# Tuning an antibody against archaeal ribosomal protein eL31

The starting design was an antibody Fv, a pair of heavy and light variable domains, modelled against eL31, a protein of the archaeal large ribosomal subunit.

Target sequence: MERVYVIPLRDVKRVPRTIRSPKAIRIVREFMQRHMKSDDIVIDSAVNEKIWERGIQKVPPKIKVKATKEEDGSVLVTLVE

Starting design: VH: EVQLQESGPSLVKPSQTLSLTCSVTGDSITSRAWSWIRKFPGNKLEYMGYIFSDGFTGYHPSLKSRISITRDTSKNQYYLQLNSVTTEDTATYYCASILGDVWGAGTTVTVSS VL: DIVLTQSPATLSVTPGDSVSLSCRASQSVSRQLHWYQQKSHESPRLLIKYASKLESGIPSRFSGSGSGTDFTLSINSVETEDFGMYFCQQRYYAHFTFGGGTKLEIK

In silico complex, binder last:
């Protein structure tokens, strides 16, 4: 099963600037767990690189990802743009 | 039952390309994500990279310039190619499922003149 | 990269002892921390997933705890088949990393 999401990341602004990129990764993971109903979220490095692209403090306002749920219940998350 | 088996040369000369095959039985390689992992002398494990069910790959940053992970779905195999090897690439190489619940037996590769 | 530091490097025990192995992450990995056993001449074997969830087929004397940066693998009453290497792995950040390992050996 395959789905595309645009995940808003604006909630990172609720935390200190020094932890915003880590918070964004947590937002993506929790979003996937909720929407794909799986604890087994595997996030590709390109998603992490996109979030960290402008450093720890400058997180993009949203991120577009593809989520693929595997037969073993794992969810693979890749960057669309 | 899912089984993985690595195959390839046990000896490779410096500057050459290391090529390994993982043969998967008991499951389709398109049903989940798969990994290459190596263990150096001294019992240090390094996660090399993965291939997702749709063919998308991710690699360790230190290997990114010289690693390639590919697959052949008709043979139910996936592959490791590591270019420009040095003696520091001497290790036991494992294929495994990305969640780590299934591993191959491992194959030892020595890089030496 | 996330560095996972395992301690002690070597732990010498007598069968029947209870032991705890530590894994410390350089930054939070939430509960995305997994434990493997590797005996001599064998491939790694998944023991504990998501910090505390016992993998099917693993004896109940193994347990895991922790979240964030500090994790523990516990073995209640070590058996002779438990000697070998133990590794932690994080899969929270996409450059997955392993700890350096703890060798559990007979006294």
């Amino acid at each position: 099963m395959e789905r595309v999401y645009v995940i808003p990341l604006r909630d990172v602004k609720r935390v200190p600037r020094t932890i915003r990129s880590p918070k964004a990764i947590r937002i993506v993971r929790e979003f996937m767990q909720r929407h794909m109903k799986s604890d087994d979220i595997v996030i590709d490095s390109a998603v992490n690189e996109k979030i960290w692209e402008r450093g720890i403090q400058k997180v993009p306002p949203k991120i577009k990802v593809k989520a693929t749920k595997e037969e073993d219940g794992s969810v693979l998350v890749t960057l669309v743009e | 039952e899912v089984q993985l088996q690595e195959s390839g040369p046990s000896l490779v000369k410096p500057s050459q390309t290391l090529s390994l095959t993982c043969s998967v039985t008991g499951d389709s390689i398109t049903s989940r994500a798969w990994s290459w992992i190596r263990k150096f002398p001294g019992n240090k494990l390094e996660y090399m990279g993965y291939i997702f069910s749709d063919g998308f790959t991710g690699y360790h940053p230190s290997l990114k310039s010289r690693i390639s992970i590919t697959r052949d779905t008709s043979k139910n195999q996936y592959y490791l190619q590591l270019n420009s090897v040095t003696t520091e690439d001497t290790a036991t190489y494992y294929c495994a499922s990305i969640l780590g619940d299934v591993w191959g037996a491992g194959t030892t590769v020595t890089v030496s003149s | 990269d996330i560095v996972l530091t395992q301690s002690p490097a070597t732990l010498s025990v007598t069968p029947g002892d209870s032991v705890s192995l530590s894994c410390r992450a350089s930054q939070s990995v939430s509960r995305q921390l997994h434990w493997y056993q590797q005996k001599s001449h064998e491939s790694p074997r998944l023991l504990i997933k998501y910090a505390s969830k016992l993998e099917s087929g693993i004896p109940s004397r193994f347990s895991g705890s922790g979240s964030g940066t500090d994790f523990t693998l516990s073995i209640n009453s070590v058996e002779t088949e438990d000697f070998g290497m133990y590794f932690c792995q994080q899969r929270y950040y996409a450059h997955f990393t392993f700890g350096g390992g703890t060798k559990l050996e007979i006294k």

Residues are numbered sequentially along each chain, without an antibody numbering scheme. All structures and binding effects here are computational estimates that experiments would have to confirm.

The heavy chain lay across the target's strands and nearby acidic loops. In CDR-H2, heavy Phe52 rested on target Val42, Asp44, Leu76 and Thr78, while heavy Tyr50 and Ser53 hydrogen-bonded to target Asp44 and Glu70, respectively. CDR-H3 placed heavy Ile98 against target Val42, and heavy Leu99 against target Asp40 and Ser74. The light chain reached the helices, with light Tyr92 on target Arg29 and light Tyr93 on target Ile25.

## Step 1: heavy p.Asp54Ser

Heavy Asp54 in CDR-H2, which formed a salt bridge with target Lys66, became serine. Computed binding went up sharply, and this design became the current lead.

Serine made no lasting contact, but its neighbours shifted: heavy Tyr50 reached target Val42, and heavy Phe56 reached target Leu76. Heavy Asp27 also lost its close approach to the like-charged target Glu71. Shedding a negative charge near such an acidic surface may have outweighed the salt bridge.

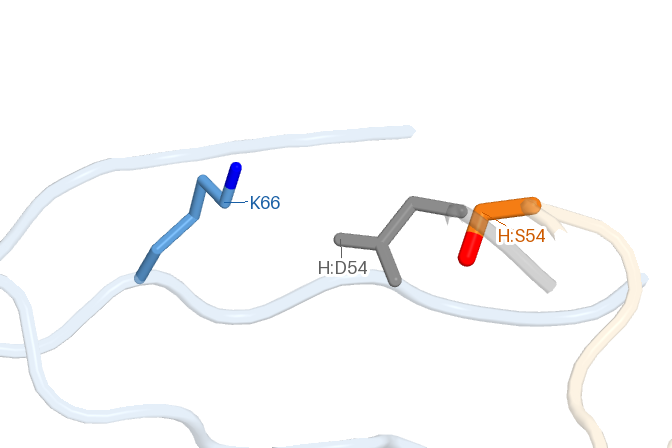
Heavy p.Asp54Ser beside target Lys66, with the old side chain gray, the new one orange and the target residue blue. The close-ups each come from a single predicted structure, whose polar contacts are dashed; the description keeps to bonds found in a majority of the models.

## Step 2: heavy p.Phe56Asn / heavy p.Gly58Ser

In CDR-H2, asparagine replaced heavy Phe56, which covered target Asp44, Leu76 and Thr78, and serine replaced heavy Gly58, which grazed Asp44. The modelled interface deteriorated.

Asparagine found no steady partner, and serine only brushed target Asp44 and Ser45. Losing the ring's broad packing surface was a likely cost, though serine may have contributed.

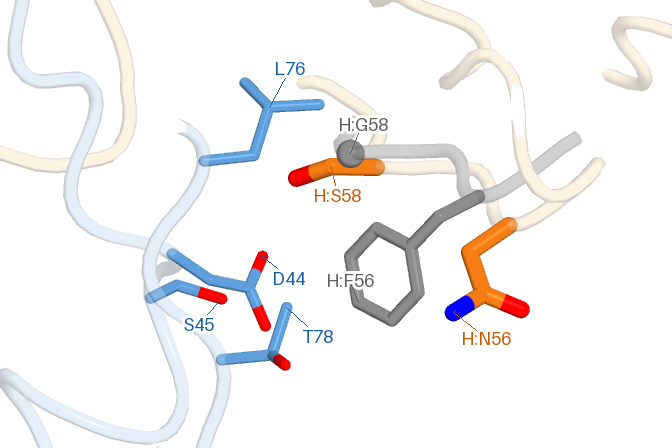
Heavy p.Phe56Asn / heavy p.Gly58Ser with target Asp44, Ser45, Leu76 and Thr78.

## Step 3: light p.Ala94Ser

Light Ala94 in CDR-L3 sat against target Asp44 and Ser45. Changing it to serine was predicted to be harmless, but brought no gain and was not kept.

Serine stayed against target Asp44 and hydrogen-bonded to the Ser45 backbone. That bond may only have repaid the cost of taking a hydroxyl out of water.

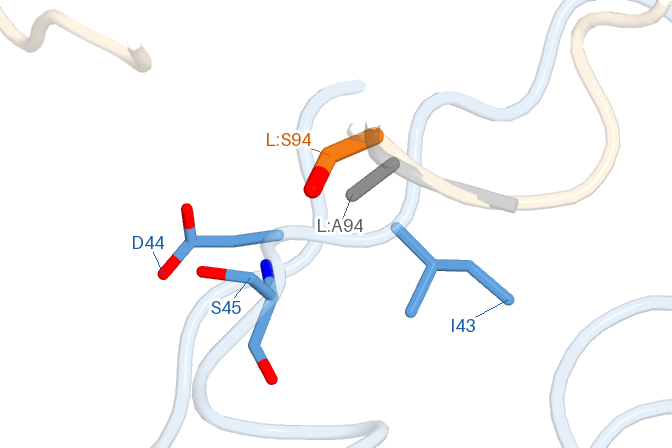
Light p.Ala94Ser with target Ile43, Asp44 and Ser45.

## Step 4: heavy p.Ile98Leu / light p.Ala94Asp

Heavy Ile98, now just skimming target Val42, became leucine, while light Ala94, against target Asp44 and Ser45, became aspartate. Computed binding held about level, and the current lead stayed.

Leucine packed against target Val42, and aspartate against target Ser45 and Asn48. Salt bridges also appeared from heavy Arg32 to target Asp72 and from light Arg91 to target Asp40. The contacts do not explain why these additions gave no benefit.

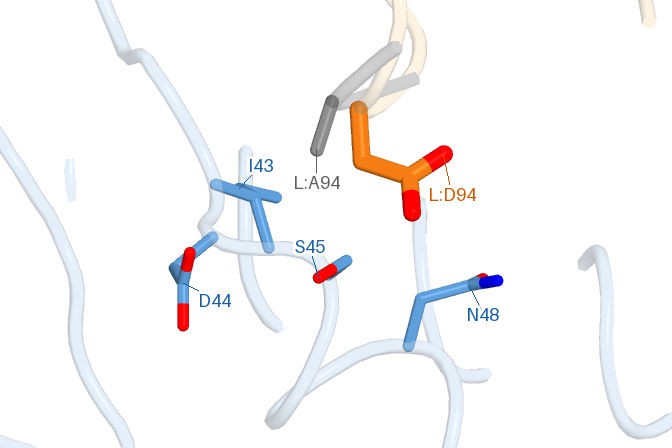
Light p.Ala94Asp with target Ile43, Asp44, Ser45 and Asn48.

## Step 5: heavy p.Phe56His / light p.Ser30Asp

Histidine replaced heavy Phe56 over target Asp44, Leu76 and Thr78, and aspartate replaced light Ser30, a CDR-L1 residue with no stable contact. The modelled interface improved, and both mutations joined heavy Ser54 in the current lead.

Histidine kept a ring against target Thr78 and added a hydrogen bond to target Asp44, something phenylalanine's side chain cannot offer. Light Asp30 formed a salt bridge with target Arg26, and light Tyr92 gained a hydrogen bond to the backbone of target Pro22. Either mutation, or both, could have supplied the gain.

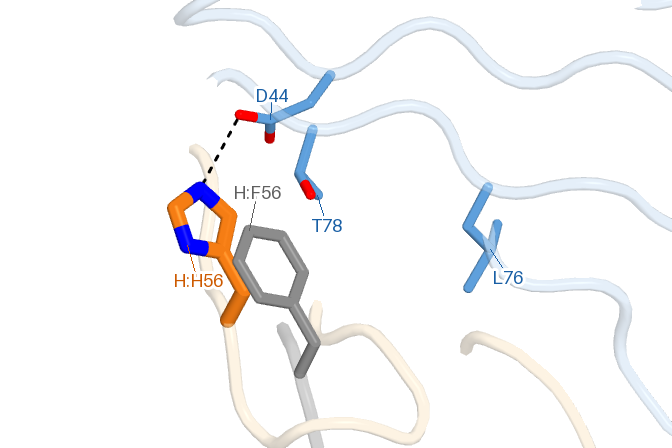
Heavy p.Phe56His with target Asp44, Leu76 and Thr78.

## Step 6: heavy p.Ile98Phe / light p.Asp30Ser

Heavy Ile98, resting on target Val42, became phenylalanine, and light Asp30, paired with target Arg26, returned to serine. Computed binding went down steeply.

Phenylalanine touched target Val42 and Ser74, but the Arg26 salt bridge vanished, as did the bond from light Tyr92 to target Pro22. A bulky ring may have unsettled the fit while the light chain lost an anchor.

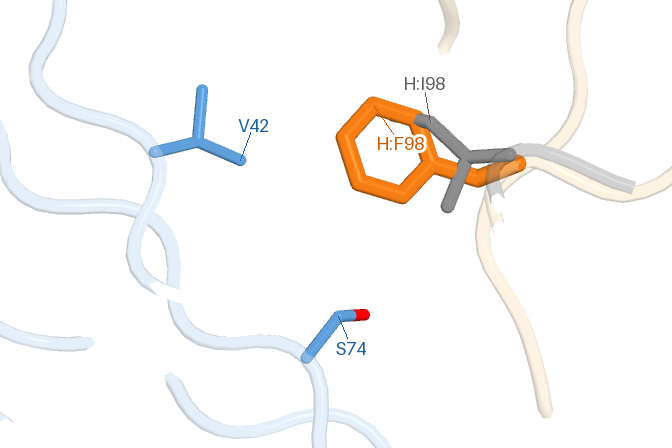
Heavy p.Ile98Phe with target Val42 and Ser74, the old binder superimposed on the new pose.

## Step 7: light p.Gln27Leu

Light Gln27 in CDR-L1, in faint contact with target Pro22 and Trp52, became leucine. The modelled interface was about as good as before, and the mutation was left behind.

Leucine settled against target Trp52. This nonpolar contact was perhaps too peripheral to matter.

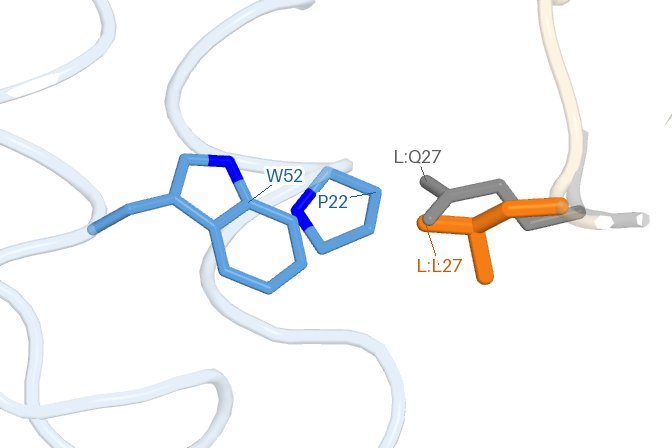
Light p.Gln27Leu with target Pro22 and Trp52.

## Step 8: heavy p.Ile98Met

Heavy Ile98, on target Val42, was changed alone to methionine. The mutation was predicted to be harmful.

Methionine still reached target Val42. Some contacts formed elsewhere, but heavy Tyr50 lost its hydrogen bond to target Asp44, and light Gln32 came away from target Arg29. A compact, branched side chain may hold this region in place better than a long, flexible one.

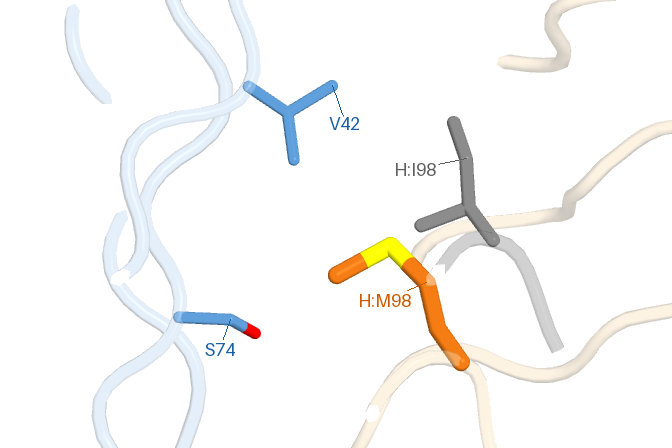
Heavy p.Ile98Met with target Val42 and Ser74.

## Step 9: light p.Asp30Leu / light p.Tyr93Ala

Leucine replaced light Asp30, the partner of target Arg26, and alanine replaced light Tyr93, which lay on target Ile25 and Asn48. Computed binding went down.

Leucine touched target Arg26 but could not pair with its charge, and alanine merely grazed target Arg29. Both mutations plausibly loosened the hold on the helices.

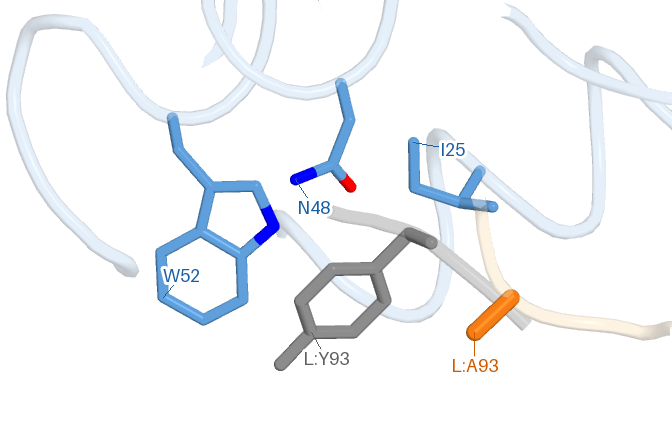
Light p.Tyr93Ala with target Ile25, Asn48 and Trp52.

## Step 10: light p.Asp30Ser / light p.Ala94Asn

Light Asp30, bridged to target Arg26, became serine, while light Ala94, by now only brushing target Asn48, became asparagine. Together they were predicted to be harmful.

Asparagine made glancing contacts along target Val42 to Ser45. The salt bridge disappeared, along with the bond from light Tyr92 to target Pro22. Since light position 94 had tolerated other polar residues, losing Asp30 seemed the likelier cause.

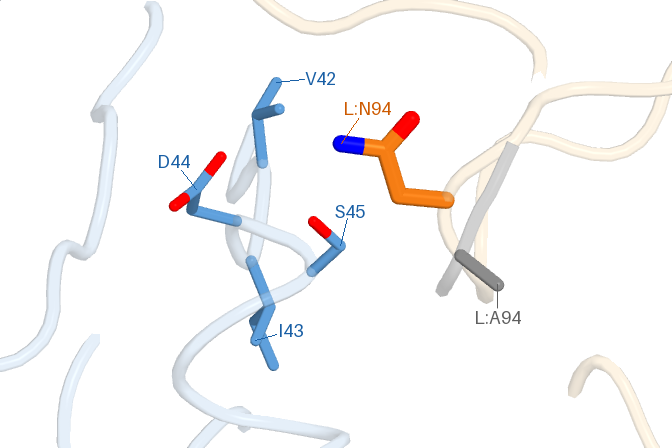
Light p.Ala94Asn with target Val42 to Ser45, the old binder superimposed on the new pose.

## Step 11: light p.Phe96Met

Methionine took the place of light Phe96 in CDR-L3, which scarcely reached target Val42. Computed binding was essentially unchanged, so the current lead kept phenylalanine.

Methionine's contact with target Val42 was just as faint, suggesting that neither side chain carried much of the interface.

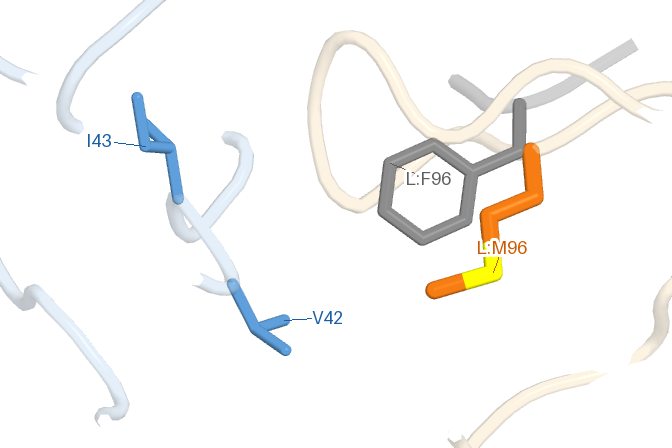
Light p.Phe96Met with target Val42 and Ile43.

## Step 12: heavy p.Tyr50Arg / heavy p.Gly58Ser

Heavy Tyr50, hydrogen-bonded to target Asp44, became arginine, and heavy Gly58, without a steady contact, became serine. The modelled interface deteriorated markedly.

Arginine formed no salt bridge with target Asp44 and only skimmed Val42, while serine hardly reached Asp44. Losing a well-placed tyrosine probably mattered, although the serine's share could not be separated out.

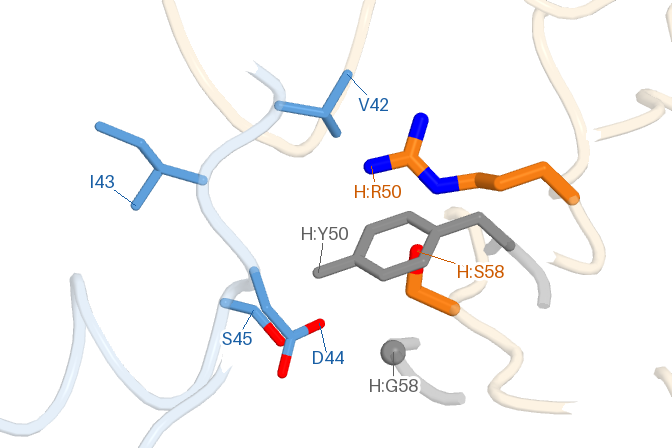
Heavy p.Tyr50Arg / heavy p.Gly58Ser with target Val42, Ile43, Asp44 and Ser45.

## Step 13: heavy p.Ala33Gly / light p.Asp30Ser

Glycine replaced heavy Ala33, a CDR-H1 residue against target Leu76, and serine replaced light Asp30 opposite target Arg26. The pair was predicted to be very harmful.

Glycine's backbone hydrogen-bonded to target Glu70, but its position no longer packed against Leu76, and the Arg26 salt bridge was gone. The drop exceeded that in step 10, hinting that alanine's methyl group, or its stiffer backbone, was useful.

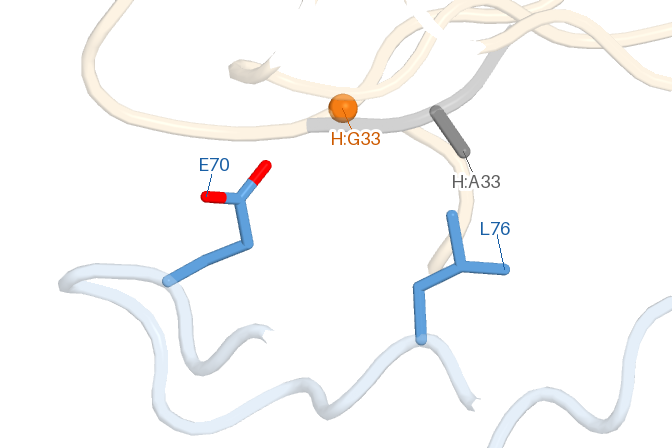
Heavy p.Ala33Gly with target Glu70 and Leu76.

## Step 14: heavy p.Gly58Arg

Heavy Gly58, which had no regular partner on the target, became arginine. Computed binding went down.

Arginine made a salt bridge with target Asp44 and a hydrogen bond to target Ser45, so the contacts alone do not account for the result. Immobilising a long side chain, or giving up glycine's backbone freedom, may have cost more than those bonds returned.

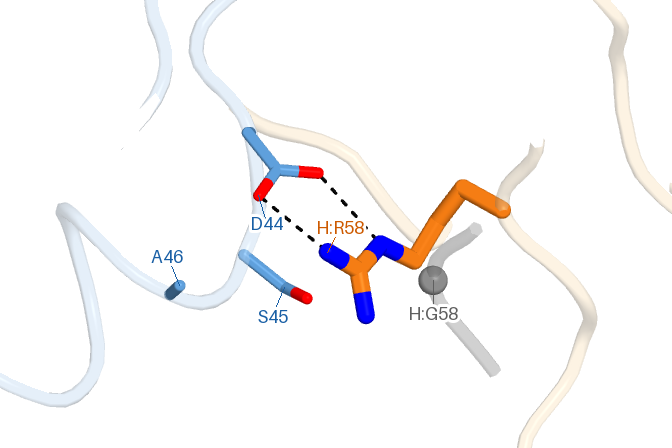
Heavy p.Gly58Arg with target Asp44, Ser45 and Ala46.

## Step 15: heavy p.Leu99Thr

Heavy Leu99 in CDR-H3, lying against target Asp40 and Ser74, was swapped for threonine. The modelled interface deteriorated.

Threonine kept neither contact and was probably too short to span the gap. Even polar target residues offer surface for a nonpolar side chain to cover.

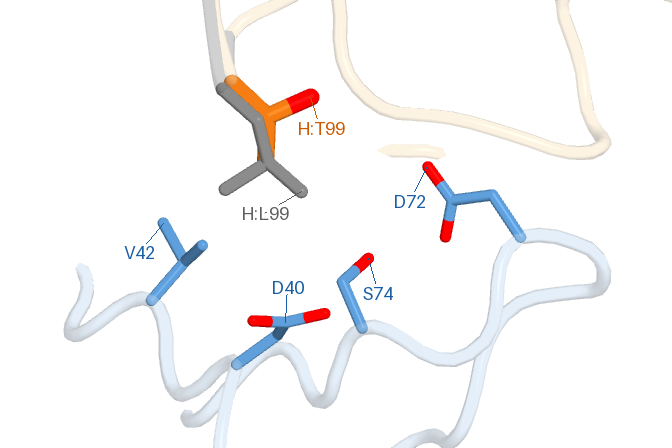
Heavy p.Leu99Thr with target Asp40, Val42, Asp72 and Ser74.

## Step 16: light p.Arg91Pro / light p.Ala94Ser

In CDR-L3, proline replaced light Arg91, which grazed target Arg29, and serine replaced light Ala94, which grazed target Asn48. Computed binding went down a long way.

Proline remained in faint contact with target Arg29, and serine repeated its contacts from step 3. Because that serine had been harmless in an earlier lead, suspicion fell on proline, which restricts the backbone and may have distorted the loop.

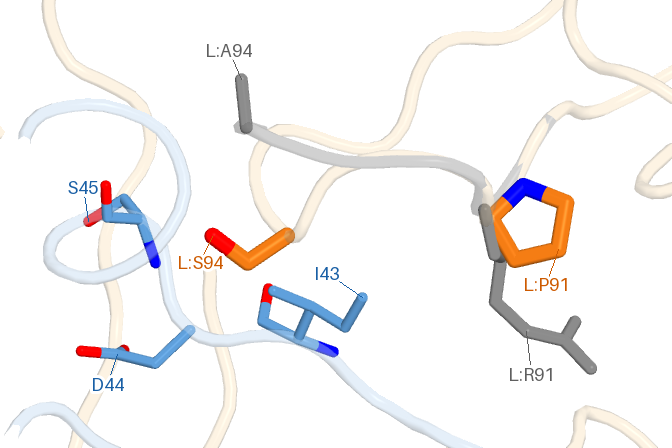
Light p.Arg91Pro / light p.Ala94Ser with target Ile43, Asp44 and Ser45, the old binder superimposed on the new pose.

## Step 17: heavy p.His56Tyr / light p.Asp30Gly

Heavy His56, bonded to target Asp44 and resting on Thr78, became tyrosine, while light Asp30, paired with target Arg26, became glycine. The combination was predicted to be harmful.

Tyrosine preserved both of histidine's interactions, whereas glycine made no stable contact. The missing salt bridge was the simplest explanation, though a cost from the larger ring remained possible.

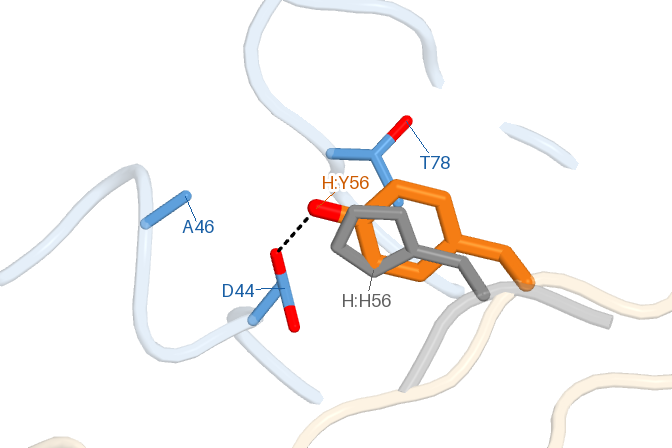
Heavy p.His56Tyr with target Asp44, Ala46 and Thr78.

## The final design: heavy p.Asp54Ser / heavy p.Phe56His / light p.Ser30Asp

The lead from step 5 finished as the best design, with computed binding far above the start and a confidently predicted interface.

Final design: VH: EVQLQESGPSLVKPSQTLSLTCSVTGDSITSRAWSWIRKFPGNKLEYMGYIFSSGHTGYHPSLKSRISITRDTSKNQYYLQLNSVTTEDTATYYCASILGDVWGAGTTVTVSS VL: DIVLTQSPATLSVTPGDSVSLSCRASQSVDRQLHWYQQKSHESPRLLIKYASKLESGIPSRFSGSGSGTDFTLSINSVETEDFGMYFCQQRYYAHFTFGGGTKLEIK

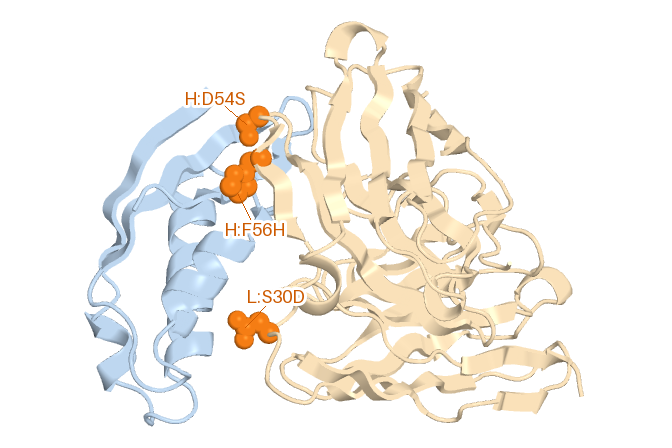
The whole final complex, with the target pale blue, the binder pale orange and the side chains that differ from the start as orange spheres.

## What this target wants from a binder

Across the target's strands, the predictions favor close nonpolar packing: heavy Phe52 over target Val42, Leu76 and Thr78, heavy Ala33 on Leu76, a branched aliphatic residue at heavy 98 on Val42, and leucine's reach at heavy 99. For the surrounding acids, they favor hydrogen-bond donors: heavy Tyr50 and a ring such as histidine at heavy 56 for target Asp44, heavy Ser53 for target Glu70, and light Tyr50 for target Asp40. Neutral serine at heavy 54 gave the only gain traceable to a single mutation.

On the helices, the models favor light Tyr92 and Tyr93 against target Ile25, and an aspartate at light 30 facing target Arg26. Every step that removed this aspartate lowered computed binding, though each also carried a second mutation. Light positions 27, 94 and 96 accepted some substitutions without benefit.

The predictions argue against aspartate at heavy 54, methionine at heavy 98, threonine at heavy 99 and arginine in place of heavy Gly58, even with a target acid in reach. With less certainty, because the mutations came in pairs, they also discourage removing interface rings, glycine at heavy 33, phenylalanine at heavy 98 and proline at light 91.